# Minibinder design against a TlpA family protein disulfide reductase

The target, a TlpA family protein disulfide reductase from Sphaerotilaceae: MDGGRWSLAPARGRPVLLNFWASWCEPCRAEMPSLELLAERHAAAGLEVLAVNFRETDAAIRRFLGVMPVSLPILRDADGGAAKAFGVRMFPTTVAIGRDGRVAWSAVGEADWTGALTRPWIAALLAG

The starting minibinder, 91 residues long: QKGVYFFDDDGSVFAFDEESLLDFVKNKPSKEAAKEFAEFVKKFAKRNGIESKEEAFELLADMLRDFARENGYSTKNAELFVAEVKKLLGV

Co-folded model of the target and the binder:
Amino acid sequence: MDGGRWSLAPARGRPVLLNFWASWCEPCRAEMPSLELLAERHAAAGLEVLAVNFRETDAAIRRFLGVMPVSLPILRDADGGAAKAFGVRMFPTTVAIGRDGRVAWSAVGEADWTGALTRPWIAALLAG
Amino acid sequence: QKGVYFFDDDGSVFAFDEESLLDFVKNKPSKEAAKEFAEFVKKFAKRNGIESKEEAFELLADMLRDFARENGYSTKNAELFVAEVKKLLGV
Repeated sequence: MDGGRWSLAPARGRPVLLNFWASWCEPCRAEMPSLELLAERHAAAGLEVLAVNFRETDAAIRRFLGVMPVSLPILRDADGGAAKAFGVRMFPTTVAIGRDGRVAWSAVGEADWTGALTRPWIAALLAG
Repeated sequence: QKGVYFFDDDGSVFAFDEESLLDFVKNKPSKEAAKEFAEFVKKFAKRNGIESKEEAFELLADMLRDFARENGYSTKNAELFVAEVKKLLGV
């Protein structure tokens, strides 16, 4: 797991979900399985789903993953700079980045990423 | 509070919260709520680059129908709400 800053350049032309989470955040953990299913379902369409950890050390993250494995790529926001740049104030927050590299929307709070409420937002993101 | 809220890139609330959506599918719909949702359909289409209001409407209408079912309600009130929104949009 890389603790450096994340770059959108490799994701150019593909939609991205940035899921901001922390190991102490119960609703973050609760939504993770549906987010993993979402990522699997739309991988062929080019959707990237990245779990951005808020200000935790590699050791803390590895300890958590030993108890609760997460299949999503994990990036570290070690200084909180990414959260600040995307206006993330609460966890979980999922920031959707369109194929054009711009923020399309953000979702604040625990979601069922396989349920009805998120579907129009995912469909729009993929179409764009 | 439990639930998810959707925001646009300037931080303003872009969508109805889960509690409001429950009201739309659980209760007999109000014309005021239908007007608000019709405006939301137009904003959703514009924000997401969906050129057709009809396409955005159908996507969001299907969401309301499925949301009603997920929460244990028939689609009766959702269909009444969707019909009013459709009339307001002219689609």

The site comprises a target strand, Ala104 to Val108, and a helical stretch beginning at Ala116. Binder Tyr5 and Phe7 pair with the strand through backbone hydrogen bonds, while binder helices 2 and 3 cover a largely nonpolar surface around target Leu117, Pro120 and Trp121.

All structures and binding effects here are computed, not measured, and may be mistaken. Each mutant is compared with its parent, the best design up to that point.

## Helix 3 and the start of the target helix

The first substitution, p.Glu70Ile, replaces a binder glutamate that rests against target Gly115 and Ala116 and hydrogen-bonds to the Ala116 backbone. It is predicted to diminish binding greatly and is dropped. The mutant cannot be placed reliably on the target. A carboxylate suits the exposed backbone amides at the start of a helix, so isoleucine probably removes a polar anchor.

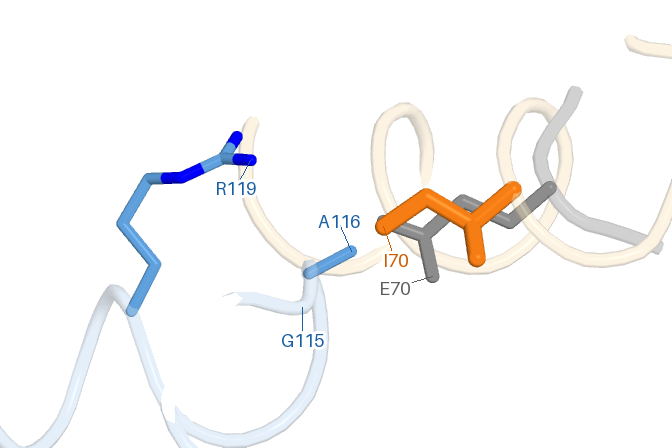
Binder p.Glu70Ile overlaid on the parent's pose, with the old side chain gray, the new one orange, and target Gly115, Ala116 and Arg119 blue. Only one of the repeated predictions is pictured each time, with dashes for its possible hydrogen bonds; the discussion ignores those that don't recur across predictions.

Binder Met63 lies against target Ala116, Leu117 and Pro120. With p.Met63Ile, predicted binding diminishes sharply, and the parent stays. No dependable binding mode emerges. Isoleucine is also hydrophobic, but its shorter, branched shape may fit less well than flexible methionine.

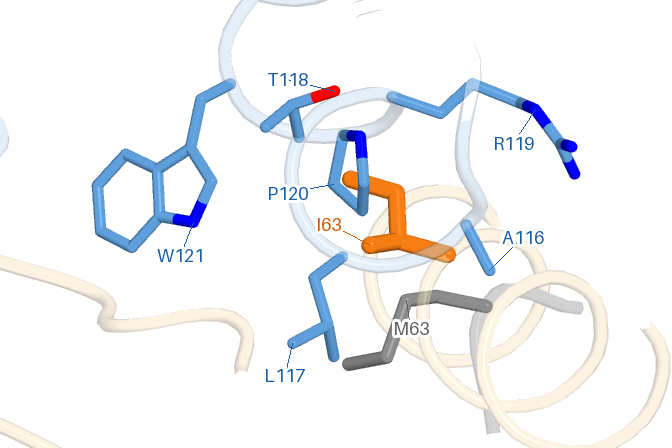
Binder p.Met63Ile overlaid on the parent's pose, near target Ala116, Leu117 and Pro120.

## The paired strand and its surroundings

The substitution p.Asp9Gln alters a binder loop residue with no consistent target contact. It is predicted to boost binding, and the mutant becomes the parent. Gln9 grazes target Val103 and Ala104, while binder Phe14 and Phe40 lose their packing against target Trp121. A longer, uncharged side chain may sit more easily beside these nonpolar residues, though such light contact explains little.

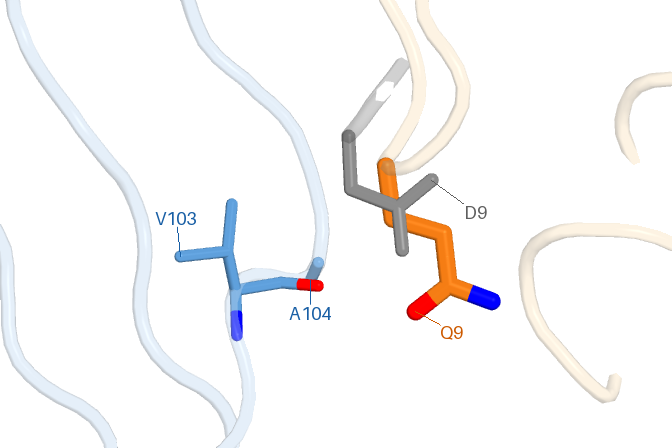
Binder p.Asp9Gln beside target Val103 and Ala104.

The next mutant combines p.Val4Leu, p.Asp23Ser, p.Met63Phe and p.Phe81Leu. Binder Val4 touches target Ala107 and Ala111, Met63 meets the target helix as before, and Asp23 and Phe81 make no lasting contact. The set is predicted to diminish binding severely and is discarded. Its placement is uncertain. A rigid ring at position 63 is a plausible cause, but no substitution is isolated.

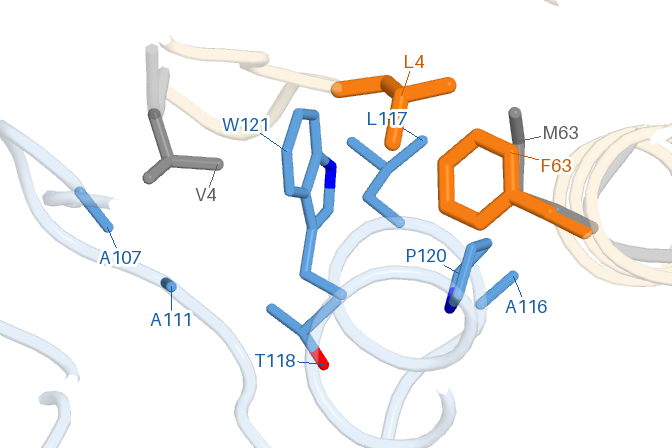
Binder p.Val4Leu and p.Met63Phe overlaid on the parent's pose, near target Ala107, Ala111, Ala116, Leu117 and Pro120.

Another mutant joins p.Lys2His, p.Phe7Ile, p.Glu18Thr and p.Arg47Val. Binder Phe7 pairs with the backbone of target Ser106 and touches Val108, and binder Glu18 brushes target Leu117. Lys2 and Arg47 have no stable partner in this parent. Together the substitutions are predicted to boost binding, and all are carried forward.

Ile7 keeps both contacts, consistent with isoleucine's liking for strands. His2 and Thr18 hold no steady contact, while Val47 skims target Ala104, Trp105 and Trp121. Binder Tyr5, Phe14 and Leu21 gain packing against target Val108, Trp121 and Leu117, respectively, and binder Leu59 leaves target Ala123. The credit cannot be divided among the substitutions.

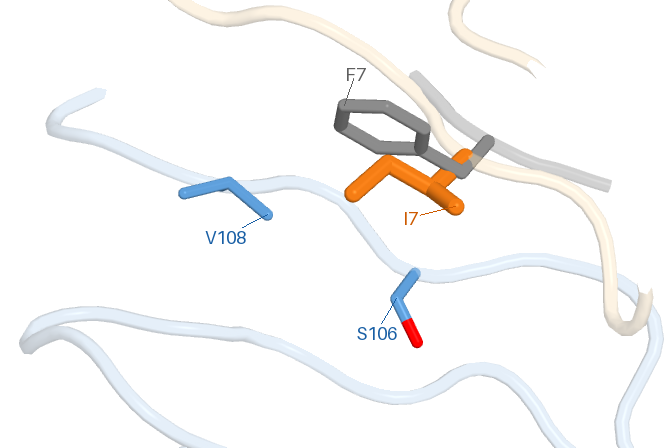
Binder p.Phe7Ile beside target Ser106 and Val108.

## Helix 2 and the following loop

Binder Asn48 sits against target Ala124. Trimming it with p.Asn48Ala is predicted to boost binding, and the change is kept. Ala48 and Val47 now both press on target Trp121, while binder Ile50 reaches target Ala124 and binder Leu59 meets target Pro120. Binder Phe6, Leu21 and Asp66 lose packing with target Thr118, Leu117 and Arg119, respectively. Small, nonpolar, helix-favoring alanine may let helix 2 settle closer to the tryptophan.

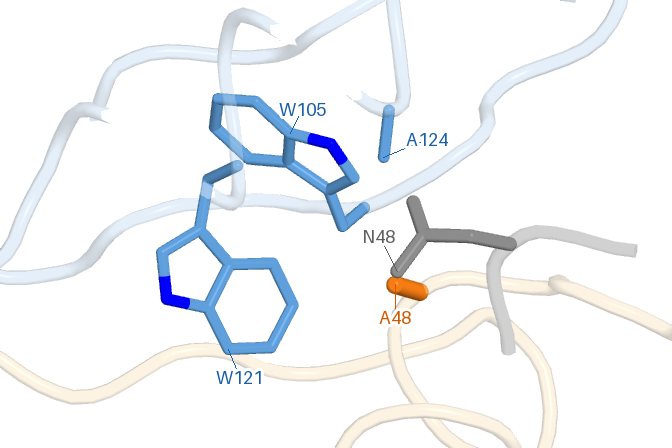
Binder p.Asn48Ala with target Trp105, Trp121 and Ala124.

The substitution p.Phe40Met replaces a binder ring that no longer contacts the target consistently. The prediction is a boost in binding, making this the new parent. Met40 forms no regular contact either, and binder Leu59 loses target Pro120, so the contacts do not explain the gain.

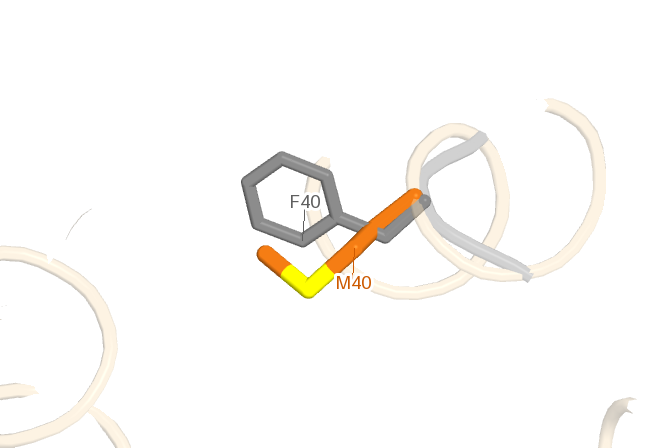
Binder p.Phe40Met, with no target residue near enough to draw.

In the loop after helix 2, p.Ser52Asp adds a charge where binder serine has no fixed target partner. Predicted binding is about the same, and the parent is retained. Asp52 also stays clear of the target, which probably explains the tolerance. Binder Leu59 regains target Pro120, and binder Gln1 loses its hold on target Asp112.

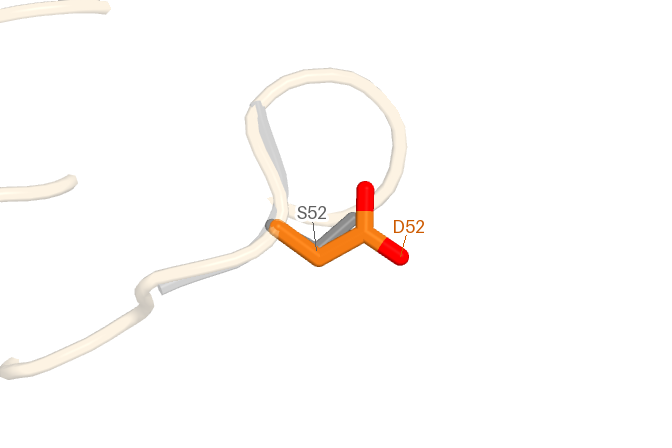
Binder p.Ser52Asp, with no target residue within drawing range.

Binder Glu36 likewise lacks a steady contact, and p.Glu36Ile is predicted to leave binding essentially unchanged. It is not adopted. Ile36 seems too remote to offer the target its hydrophobic surface, and binder Gln1 loses its packing against target Asp112.

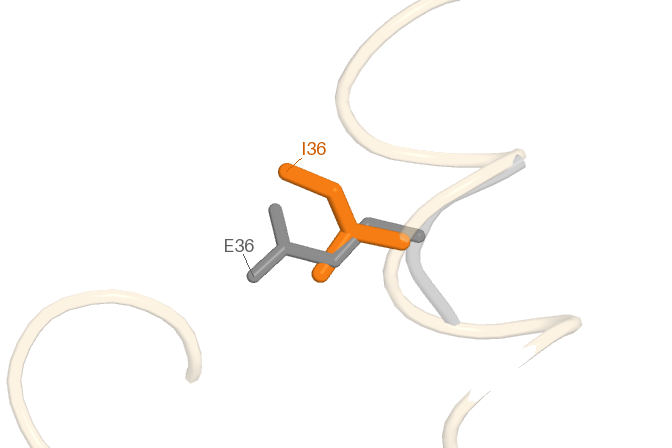
Binder p.Glu36Ile, too far from the target for any of its residues to appear.

The substitution p.Ile50Val shortens a binder side chain resting on target Ala124. It makes little difference to predicted binding, so Ile50 stays. Valine only grazes Ala124, and binder Gln1 again releases target Asp112. Close packing at this edge appears to matter little.

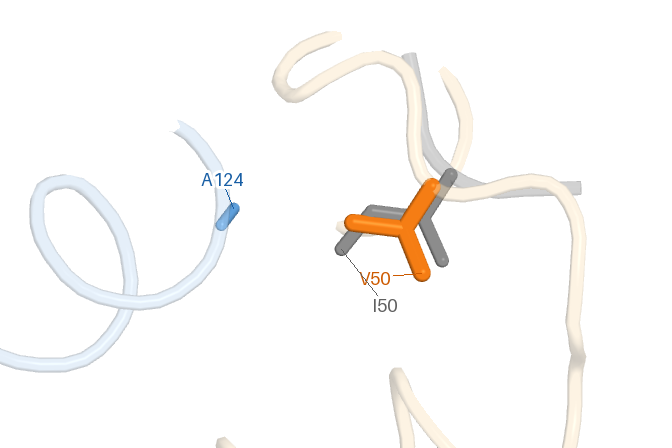
Binder p.Ile50Val next to target Ala124.

## The nonpolar face

One mutant carries p.Gln9Trp, p.Phe14Trp, p.Phe44Met and p.Phe67Trp. In the parent, binder Gln9 touches target Val103, Phe14 touches target Trp121, Phe44 spans target Pro120 and Trp121, and Phe67 covers target Leu117. The combination is predicted to diminish binding greatly and is set aside. No trustworthy arrangement results. The added tryptophans may crowd the interface, although losing the Phe44 ring could also contribute.

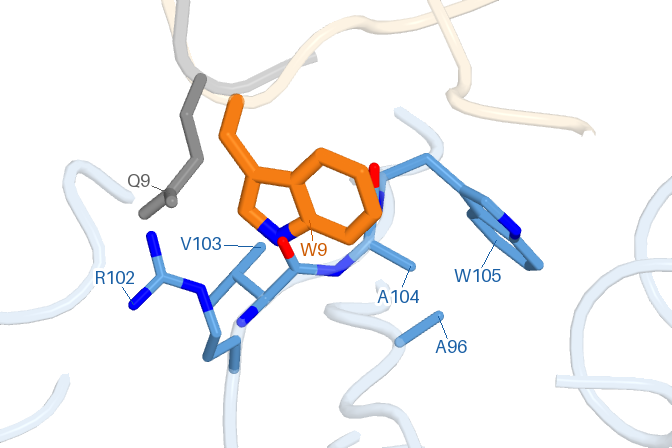
Binder p.Gln9Trp overlaid on the parent's pose, near target Arg102, Val103, Ala104 and Trp105.

With p.Met63Gln, an amide replaces the binder methionine lying against target Ala116, Leu117 and Pro120. Binding is predicted to diminish steeply, and Met63 is retained. The mutant's contacts are uncertain. Glutamine has similar length and flexibility, which suggests that this position also needs nonpolar character.

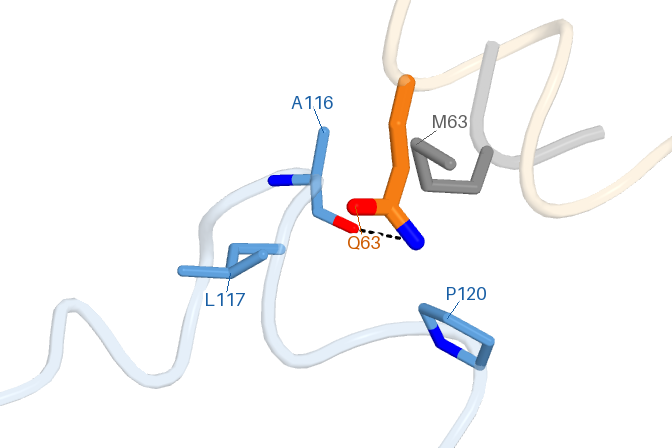
Binder p.Met63Gln with target Ala116, Leu117 and Pro120.

## The amino-terminal segment and helix 3

Binder Gln1 lies against target Ala111 and Asp112 and hydrogen-bonds to the Asp112 backbone. The substitution p.Gln1His is predicted to have little effect on binding, and the parent stands. His1 makes no persistent contact. Binder Val4 gains target Ala107 and binder Leu59 gains target Pro120, while binder Met63 loses target Ala116. The terminal hydrogen bond looks dispensable.

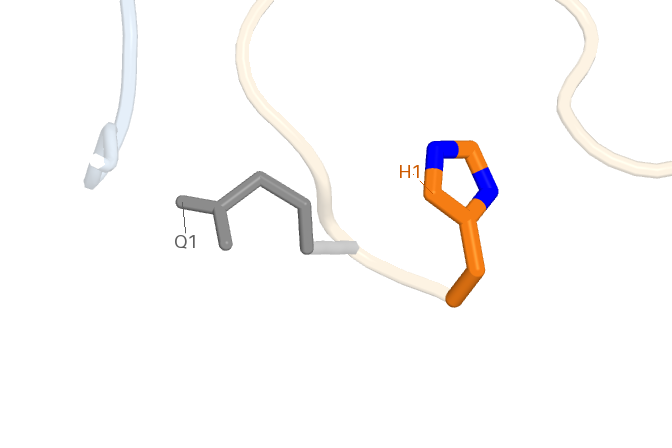
Binder p.Gln1His, with the parent overlaid on the mutant's pose and no target residue close enough to show.

The following mutant groups p.Gln1Tyr, p.Gly3Val, p.Leu59Tyr and p.Glu70Gln. Binder Gln1 meets target Ala111 and Asp112, Gly3 brushes target Val108, and Leu59 touches target Ala124. Glu70 has its original contacts plus a salt bridge to target Arg119. The group is predicted to diminish binding drastically and is dropped. It has no well-defined pose. Neutralizing Glu70 would remove the salt bridge, but added bulk at the other positions could equally be responsible.

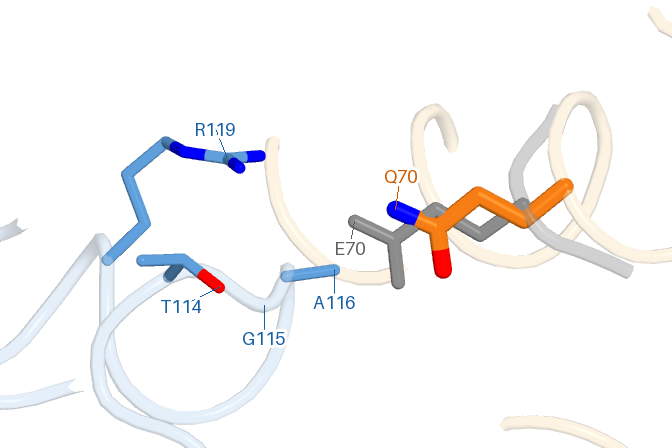
Binder p.Glu70Gln overlaid on the parent's pose, near target Thr114, Gly115, Ala116 and Arg119.

The substitutions p.Tyr5Trp, p.Phe14Trp, p.Asp66Ser and p.Phe67Tyr arrive together. Binder Tyr5 pairs with and lies against target Val108, while Phe14 and Phe67 cover target Trp121 and Leu117. Binder Asp66 touches target Ala116 and forms a salt bridge with Arg119. Predicted binding diminishes greatly, so none is kept. The modelled complex is too uncertain to distinguish among oversized rings, a buried hydroxyl and a lost charge pair as causes.

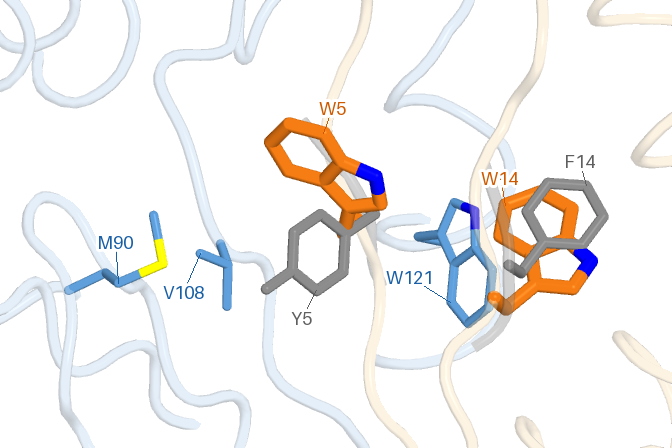
Binder p.Tyr5Trp and p.Phe14Trp with target Met90, Val108 and Trp121.

## Around target Ala116

The substitution p.Met63Tyr puts a phenol ring where binder methionine meets target Ala116, Leu117 and Pro120. It is predicted to diminish binding sharply, and the parent stays. Tyr63 keeps Ala116 and Leu117 but misses Pro120. Binder Leu59 shifts from target Ala124 to Pro120, and binder Gln1 loses target Asp112. A flat ring probably cannot follow this surface as methionine does.

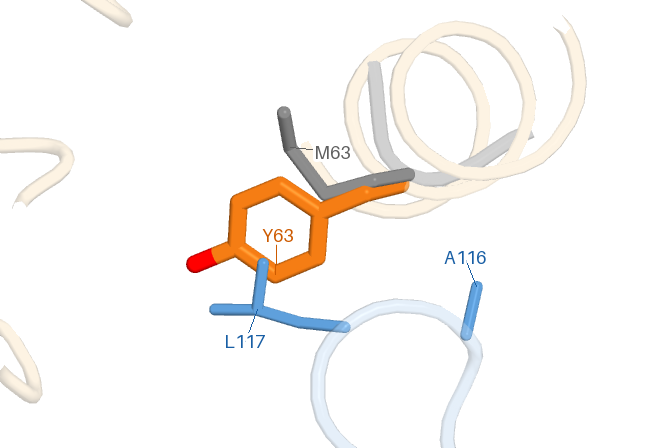
Binder p.Met63Tyr near target Ala116 and Leu117, with the parent overlaid on the mutant's pose.

Replacing the same methionine against the same target patch, p.Met63Trp is also predicted to diminish binding greatly and is discarded. Trp63 touches target Pro120 and hydrogen-bonds to the Ala116 backbone, but loses packing with Ala116 and Leu117. Binder Asp66 also leaves target Ala116, and binder Gln1 leaves target Asp112. The new hydrogen bond apparently cannot offset the poorer fit.

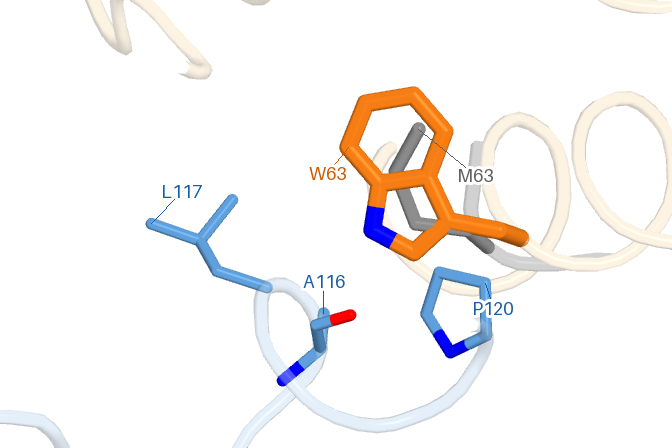
Binder p.Met63Trp with target Ala116, Leu117 and Pro120.

Binder Glu70 touches target Gly115 and Ala116, bonds to the Ala116 backbone and pairs with target Arg119. With p.Glu70Tyr, binding is predicted to diminish severely, and glutamate is retained. No reliable placement is found. As with isoleucine, losing the carboxylate is the likely cause, and a hydroxyl on a bulky ring seems a poor replacement.

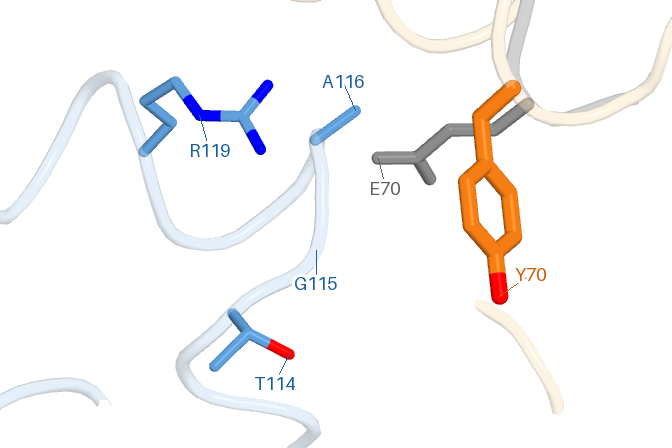
Binder p.Glu70Tyr overlaid on the parent's pose, near target Thr114, Gly115, Ala116 and Arg119.

## The whole interface

The best design carries p.Lys2His, p.Phe7Ile, p.Asp9Gln, p.Glu18Thr, p.Phe40Met, p.Arg47Val and p.Asn48Ala. Together they are predicted to boost binding greatly over the start, with a confidently modelled interface.

Its sequence: QHGVYFIDQDGSVFAFDTESLLDFVKNKPSKEAAKEFAEMVKKFAKVAGIESKEEAFELLADMLRDFARENGYSTKNAELFVAEVKKLLGV

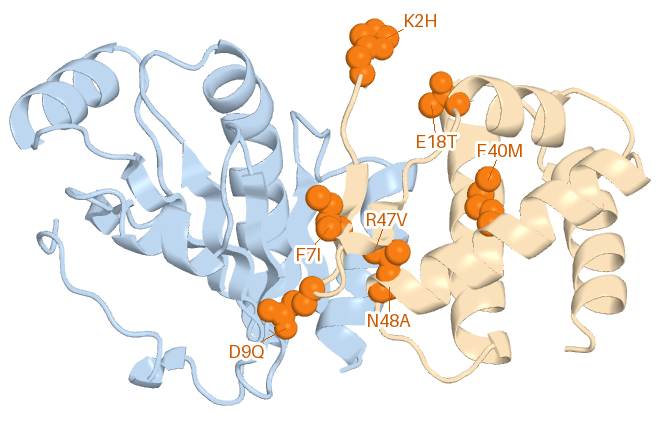
The final complex, with the target pale blue, the binder pale orange and side chains that differ from the start as orange spheres.

The predictions most clearly favor two binder residues. Position 63 wants flexible, unbranched, nonpolar methionine against target Ala116, Leu117 and Pro120. Position 70 wants glutamate, which reaches both the backbone of target Ala116 and the charge of Arg119.

They also favor small alanine at binder position 48 beside target Trp121, glutamine over aspartate at 9 and, for unclear reasons, methionine at 40. The best model keeps backbone pairing through binder Tyr5 and Ile7, the Asp66 salt bridge, and nonpolar cover from Val47 and phenylalanines 6, 14, 16, 44 and 67, though none of these is tested alone. Binder positions 1, 36, 50 and 52 tolerate the single substitutions tried without predicted gain.

The predictions argue against branched, polar or aromatic residues at 63, against removing the carboxylate at 70 and, more tentatively, against enlarging several interface side chains at once.